Client: A glutamate on one helix of BgtE-40011, a Blumeria graminis protein, lies against both a histidine and a phenylalanine of my 63-residue minibinder.

The target sequence is: MISRLSSLSIFLGLFISESAARYVCPSTKAFSDYMVGSRADEIYALGERLDSQRGGQSEYGGIKFIGSKDSGYFAFEGSFDPQEKSKIYRVQVVYSTKKTYLIEITHFRGGKTTNTCDGP

The starting binder is: MTKRERAIYAGMDAAQEQAFRVSHATFVELMRNGAPLEDFDRSGKAYMREAQRIADKYMRKLQ

This is the structural model for those sequences.
């Protein structure tokens, strides 16, 4: 039933998905919605388990809970750019709402800056 | 930024996303199996090492 057109649609879908950036940071580095969203799901799921099993704040796999349950967030920091080794990327999930942010942290001589990346 | 440099960064981003896909699949399996927290810590650290290895590899291409 679906022959050449289905194959073409699959290839076009892959090309379109691969070229479409969802989060774009001030440094112009981009992350797919899949990557940021999936990491956010992981952060939240593991954070809740950490809370239930270890009775509080913990850091496993780079995931940590910061703050109180009512005002806190889960965060993961990582991802590297060879030209920008001073840059660290944080996926941050607000505990109470599950709202997700991608934060670009740039370390420089004498300090650091943090910027929220543009999301969808 | 040159066209060559853009291609190298695009390749790095794609490779790191692929490493992330493997890491996410591992996470899902660990959750499904009720794995202990130590397994999640080991898996997360392995992903971060792989992402750094990929970045270092592409850094050499820029030199």
């Amino acid at each position: 039933m679906i022959s050449r057109l289905s194959s073409l649609s699959i290839f076009l879908g892959l090309f379109i998905s691969e070229s479409a950036a969802r989060y774009v940071c001030p440094s112009t580095k981009a992350f797919s919605d899949y990557m940021v969203g999936s990491r956010a799901d992981e952060i939240y799921a593991l954070g809740e388990r950490l809370d239930s099993q270890r009775g509080g704040q913990s850091e496993y796999g780079g995931i940590k809970f910061i703050g109180s349950k009512d005002s806190g967030y889960f965060a993961f920091e990582g991802s590297f750019d060879p030209q920008e080794k001073s840059k660290i990327y944080r996926v941050q999930v607000v505990y109470s709402t599950k709202k997700t942010y991608l934060i670009e942290i740039t370390h420089f001589r004498g300090g650091k800056t943090t910027n929220t990346c543009d999301g969808p | 930024m040159t066209k060559r440099e853009r291609a190298i960064y695009a390749g790095m981003d794609a490779a790191q996303e692929q490493a992330f896909r493997v890491s996410h699949a591992t996470f899902v399996e660990l959750m499904r199996n009720g794995a202990p927290l130590e397994d999640f810590d080991r898996s997360g650290k392995a992903y971060m090492r792989e992402a750094q290895r990929i970045a270092d590899k592409y850094m050499r291409k820029l030199q």

Consultant: That is target Glu42, touched by His24 and Phe27 on the binder's first helix. A loop joins that helix to a second, which also meets the target. Every structure and outcome here is a model's prediction, plausible but untested.

Client: The first step pairs H24F with M48W. Does it weaken or strengthen the association?

Consultant: His24 lies against target Ser38 and hydrogen-bonds to Glu42, while Met48, on the second helix, rests on target Phe76. The pair is predicted to weaken it greatly, leaving no reliable pose. Phenylalanine cannot make that hydrogen bond, and tryptophan may be too bulky. The start remains the working design.

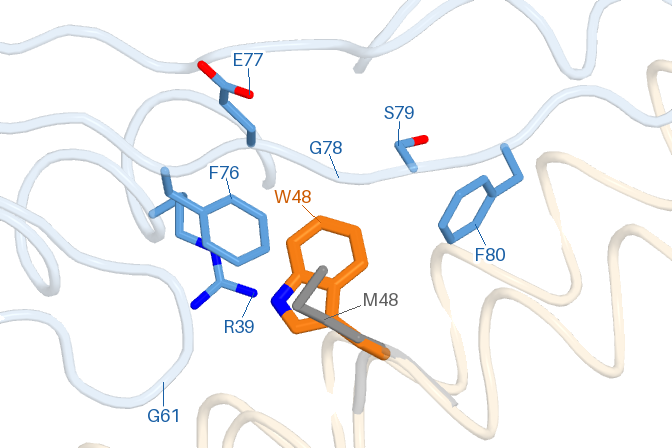
M48W is overlaid on the earlier pose near target Arg39 and Phe76, with the old side chain gray, the new one orange and target residues blue. Dashes in these pictures mark polar contacts in a single prediction; the description keeps to bonds found in a majority of the models.

Client: Would Y47L with Y58H help or hurt?

Consultant: Both are on the second helix, where Tyr47 touches target Phe76 and Tyr58 has no lasting contact. They are expected to hurt badly, and the binder finds no settled position. Leucine may be a poor substitute for the broad aromatic ring.

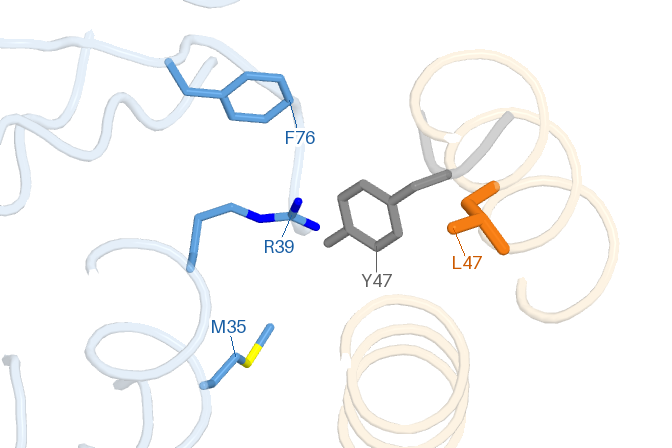
Y47L is shown with target Met35, Arg39 and Phe76.

Client: Any binding benefit from G34W, M48N, Q52V and D56W?

Consultant: Loop residue Gly34 grazes target Arg49, Met48 lies on target Phe76, and the other two make no regular contact. None is predicted: the set is a large liability, with an uncertain pose. The loop may need glycine's flexibility, though four replacements obscure the cause.

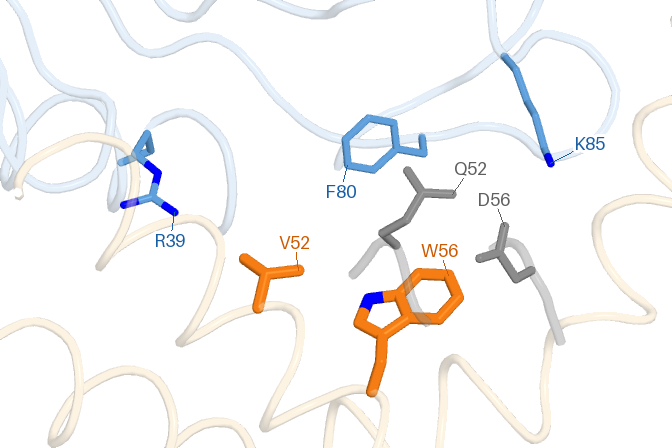
D56W and Q52V are overlaid on the earlier pose with target Arg39, Phe80 and Lys85.

Client: Consider R21H and F27Y. Do they raise, lower or preserve binding?

Consultant: On the first helix, Arg21 leans on target Tyr34, and Phe27 on target Glu42 and Leu46. Predicted binding drops sharply, with no dependable pose. Histidine lacks arginine's reach, and tyrosine's hydroxyl may fit poorly beside the target's leucine.

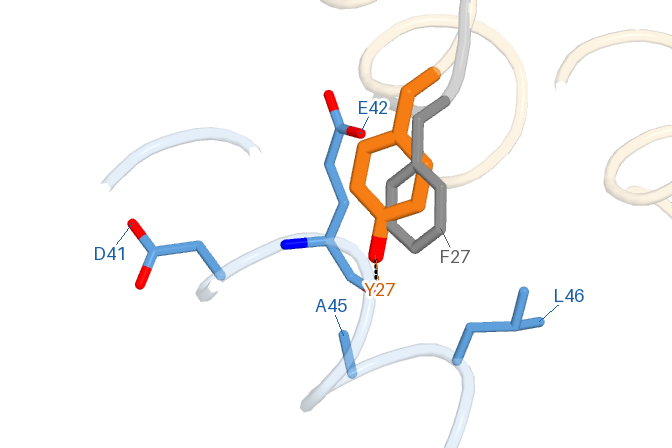
F27Y is shown with target Glu42, Ala45 and Leu46.

Client: Do A35V and Y47V weaken or strengthen the association?

Consultant: Ala35, in the loop, makes a backbone hydrogen bond to target Arg49, and Tyr47 meets target Phe76. They weaken it greatly in the model, which cannot place the binder with confidence. Branched valine could distort the loop, and it is much smaller than tyrosine.

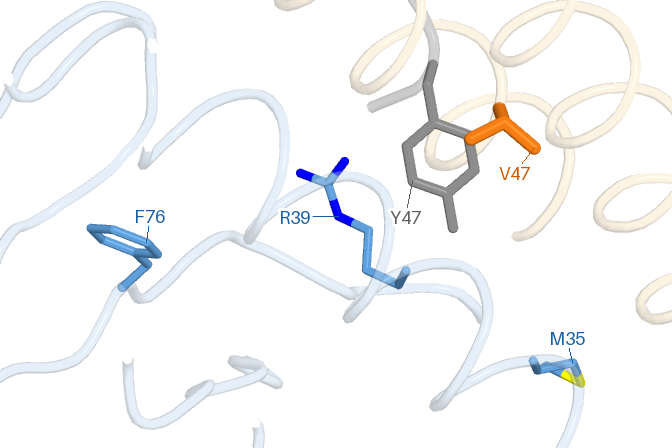
Y47V is shown with target Met35, Arg39 and Phe76.

Client: Would F27S with M31R help or hurt?

Consultant: Phe27 covers target Glu42 and Leu46, and Met31, a turn further on, brushes target Ala45 and Arg49. They should hurt substantially, and no clear pose emerges. Serine probably leaves Leu46 partly uncovered, while the new arginine may repel Arg49.

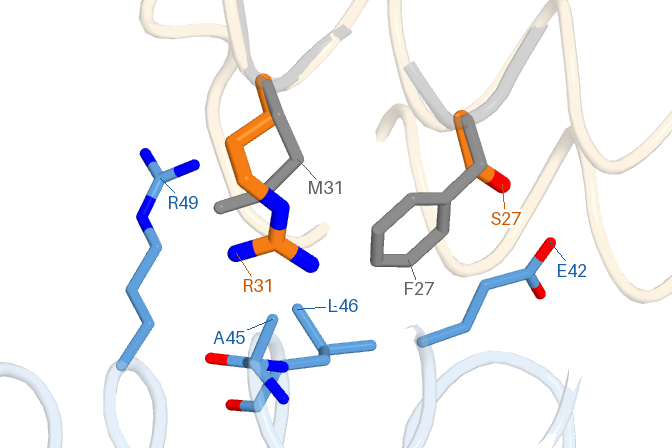
F27S and M31R are overlaid on the earlier pose with target Glu42, Ala45, Leu46 and Arg49.

Client: Any benefit from A7E and A55S?

Consultant: Ala7, early in the first helix, has no stable contact, and Ala55, on the second, just reaches target Pro82. Yes, there is a predicted benefit, and this becomes the working design. Glu7 stays off the target and Ser55 still only skims Pro82, so their contacts don't explain the gain.

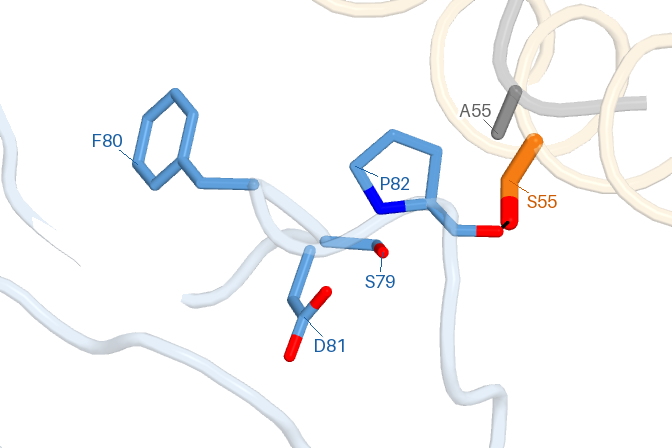
A55S is shown with target Phe80, Asp81 and Pro82.

Client: Consider E17D, F20M, L37I and D56S. Is binding raised, lowered or preserved?

Consultant: In the working design, Glu17 touches target Met35, and Phe20 sits against target Met35, Ser38 and Arg39. Leu37, opening the second helix, meets target Leu50, while Asp56 is free. Computed binding is much lower, and the pose is unresolved. Even conservative replacements alter reach and shape, perhaps too much at three contact positions together.

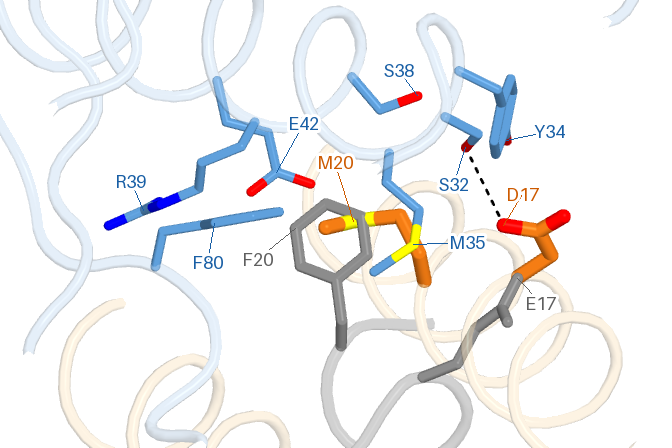
F20M and E17D are shown with target Tyr34, Met35, Ser38 and Arg39.

Client: Do F27A and S55W weaken or strengthen it?

Consultant: Phe27 rests on target Glu42 and Leu46, and Ser55 is at the fringe of target Pro82. The prediction is a much weaker association without a firm pose. Alanine could leave a hollow, and tryptophan could crowd the target's loop.

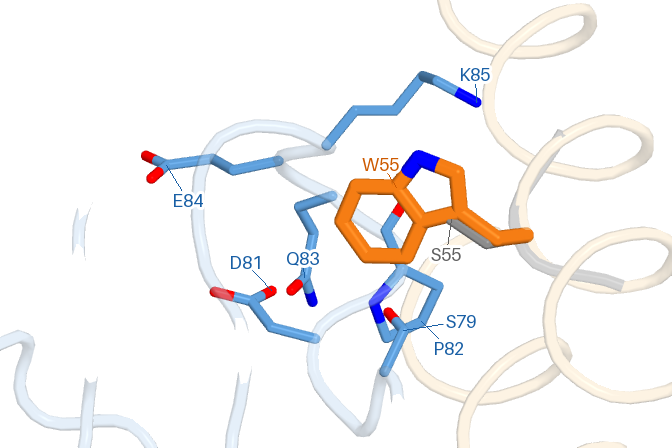
S55W is overlaid on the earlier pose near target Asp81, Pro82 and Gln83.

Client: Would F20M with F27S help or hurt?

Consultant: These rings cover a stretch of target helix, Phe20 at Met35, Ser38 and Arg39, and Phe27 at Glu42 and Leu46. Replacing both is predicted to hurt severely, with no convincing pose. The first helix probably loses too much flat, nonpolar surface.

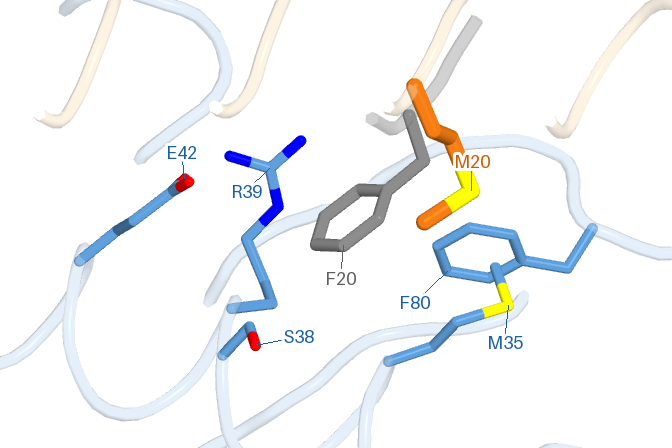
F20M is overlaid on the earlier pose with target Met35, Ser38 and Arg39.

Client: Any benefit from D13W, Q16F, P36Q and S55W?

Consultant: Asp13, on the first helix, forms a salt bridge with target Lys29. Gln16 and Ser55 graze target Pro82, and loop residue Pro36 grazes target Arg49. None is expected, only a heavy penalty and a doubtful pose. The lost charge pair, added bulk or a looser loop could each contribute.

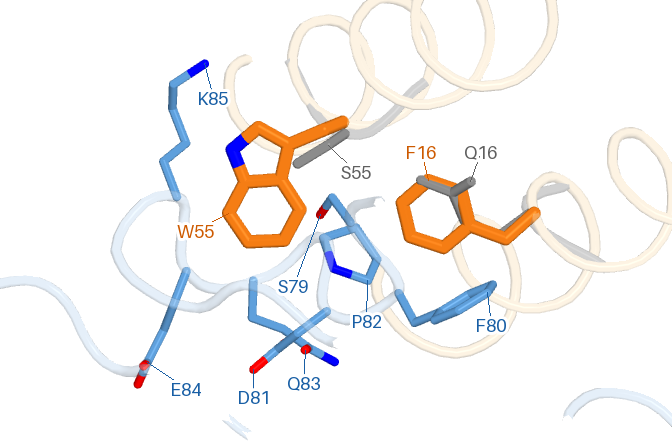
S55W and Q16F are overlaid on the earlier pose near target Phe80, Asp81 and Pro82.

Client: Consider H24R and E50R. Do they raise, lower or preserve binding?

Consultant: His24 touches target Ser38 and hydrogen-bonds to Glu42, whereas Glu50, on the second helix, has no consistent partner. They lower predicted binding greatly, and the placement is unreliable. Arginine might seem suited to Glu42, but the spot may need a compact ring that can hydrogen-bond, which would fit the H24F step too.

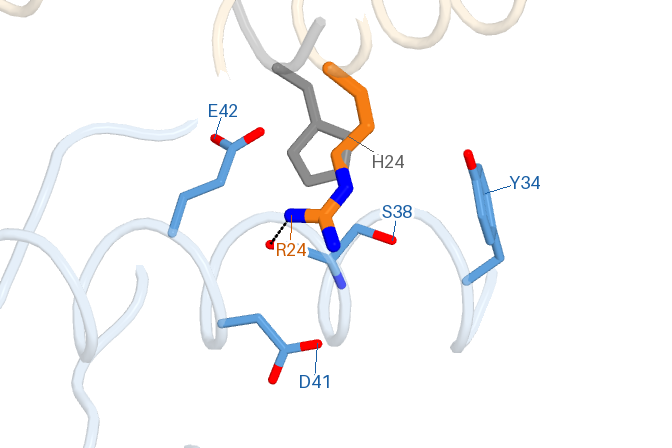
H24R is shown with target Ser38, Asp41 and Glu42.

Client: Do F27H, A35W, Y47W and M59Q weaken or strengthen the association?

Consultant: Phe27 contacts target Glu42 and Leu46, and Ala35's backbone bonds to target Arg49. Tyr47 now only brushes target Phe80, as Met59 does target Gln83 and Glu84. The modelled association is far weaker, in a different pose. Trp47 lies on target Met35 and Ser38, but His27, Trp35 and Gln59 merely skim target Glu42, Arg49 and Ala30 respectively. The new packing apparently cannot offset losing the Leu46 contact and the loop's bond.

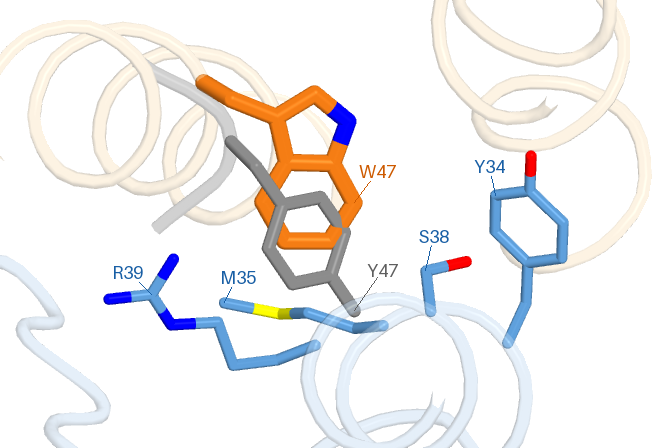
Y47W is shown with target Met35, Ser38 and Arg39, the earlier binder overlaid on the variant's pose.

Client: Would V28K, G44R, A51R and Q52E help or hurt?

Consultant: Val28 is on the first helix and the rest are on the second, and none has a persistent target contact. They are predicted to help greatly, with a shift in pose, and this becomes the working design. Arg44 forms a salt bridge with target Asp81 and hydrogen-bonds to target Ser79, including its backbone. It also lies against target Arg39, despite their like charges. Arg51 rests on Asp81, while Lys28 and Glu52 stay off the target.

The arginines probably supply a polar anchor, and replacing glycine may steady the helix, but no single replacement can be credited.

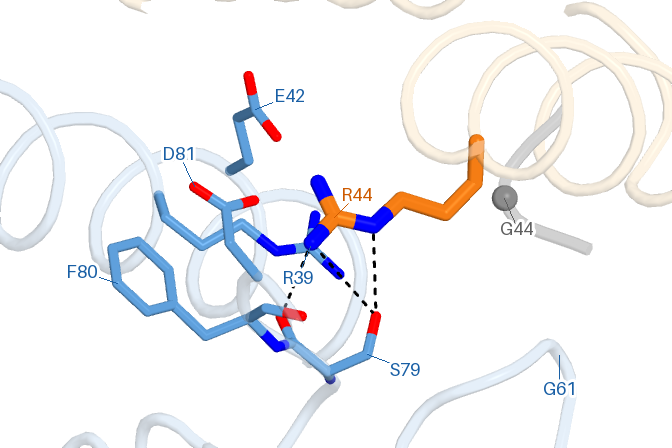
G44R is shown with target Arg39, Ser79 and Asp81.

Client: Any benefit from R21Y, A35Q, L37D and R44E?

Consultant: Arg21 now hydrogen-bonds to target Tyr34 as well as leaning on it, and Ala35 grazes target Arg49. Leu37 nestles against target Leu50, Tyr60 and Gly61, and Arg44 holds target Ser79 and Asp81. None is predicted: this is a major liability, with no trustworthy pose. Glu44 would probably repel Asp81, and Asp37 would put charge into a nonpolar patch.

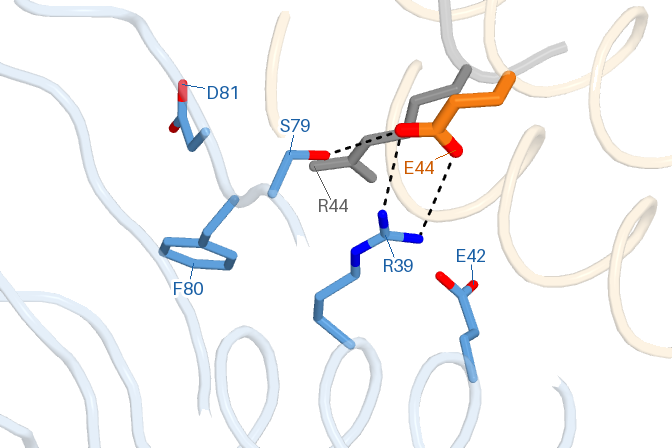
R44E is shown with target Arg39, Ser79 and Asp81.

Client: Consider E17F and M48H. Do they raise, lower or preserve binding?

Consultant: Glu17 now lightly touches target Tyr34 and Met35, and Met48 lies on target Asp81. Predicted binding is roughly preserved, and the working design stays. Phe17 settles onto Tyr34 and Met35, and His48 onto target Pro82. However, Arg21 loses its packing on Tyr34 and Arg44 its salt bridge, so gains and losses may cancel.

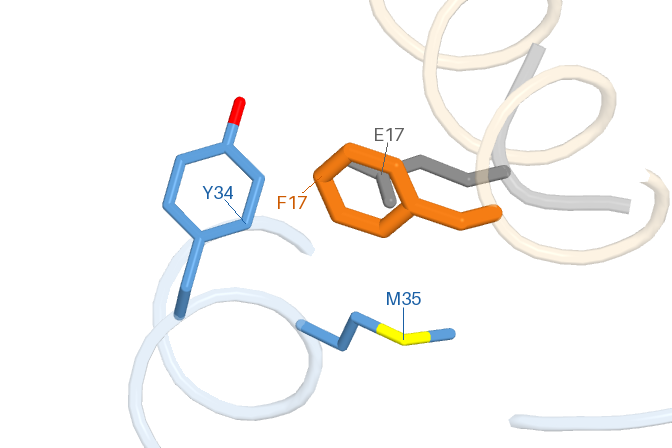
E17F is shown with target Tyr34 and Met35.

Client: Do R21F and L30I weaken or strengthen the association?

Consultant: Arg21 both rests on and hydrogen-bonds to target Tyr34, while Leu30, late in the first helix, just reaches target Arg49. They weaken it greatly in the prediction. Phe21 keeps the packing without the hydrogen bond, and Ile30 loses contact. Binder Phe27 gains target Ala45, but Phe20 comes off Tyr34. A looser hold on that tyrosine may be responsible, though isoleucine also suits helices less well.

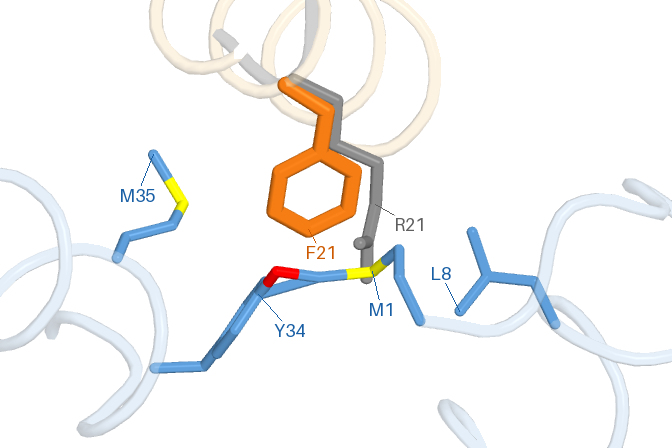
R21F is shown with target Tyr34 and Met35, the earlier binder overlaid on the variant's pose.

Client: Would G34I, L37A, F40R and R51E help or hurt?

Consultant: Gly34 skims target Arg49, and Leu37 meets target Leu50, Tyr60 and Gly61. Phe40, on the second helix, covers target Leu46, and Arg51 lies on target Asp81. They are expected to hurt badly, leaving no credible pose. The changes at 37 and 40 probably break up the nonpolar cluster, and Glu51 would face a like charge.

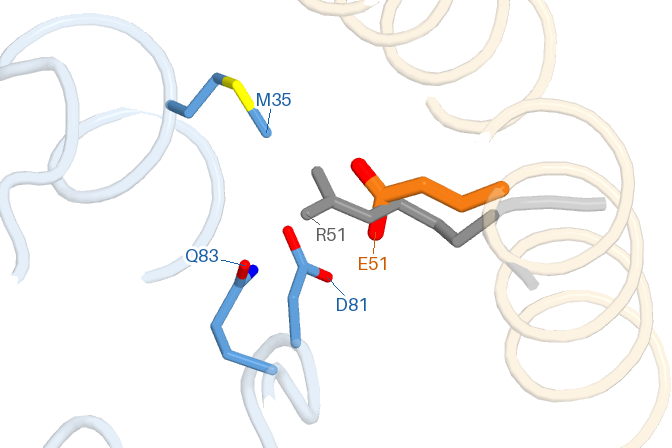
R51E is overlaid on the earlier pose with target Met35, Asp81 and Gln83.

Client: Which design comes out best?

Consultant: The one carrying A7E, A55S, V28K, G44R, A51R and Q52E. It is predicted to bind far better than the start, with a confidently modelled interface.

Its sequence is: MTKREREIYAGMDAAQEQAFRVSHATFKELMRNGAPLEDFDRSRKAYMRERERISDKYMRKLQ

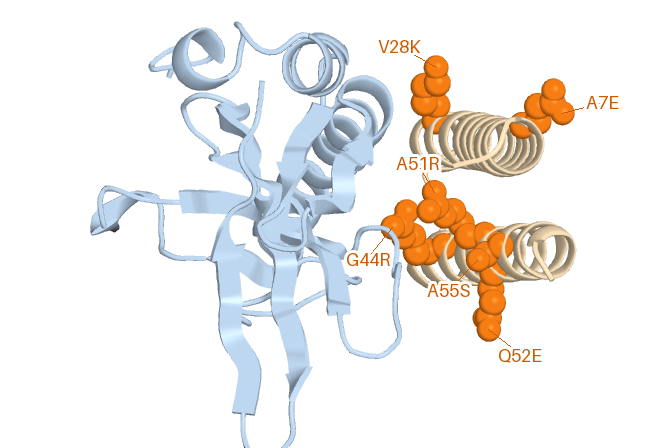
The whole final complex shows the target in pale blue and the binder in pale orange, with side chains that differ from the start as orange spheres.

Client: What does this target want from a binder?

Consultant: Replacements always come in groups here, so each position's role is an inference. Along the target's helix, the predictions favor an aromatic ring at binder position 20 over Tyr34, Met35, Ser38 and Arg39, a long hydrogen-bond donor at 21 for Tyr34, and a compact polar ring at 24 for Glu42.

Further along, they favor nonpolar side chains: binder Phe27 and Phe40 on target Leu46, Met31 on target Ala45 and Arg49, and Leu37 on target Leu50 and Tyr60. Target Asp81 suits long, positive side chains at binder positions 44 and 51, with Tyr47 and Met48 alongside and Arg44 also reaching target Ser79.

They argue against shrinking or charging the nonpolar contacts, placing acids opposite Asp81, and adding bulk in the binder's loop or at position 55. An extra aromatic contact seems to offer little when it displaces existing ones.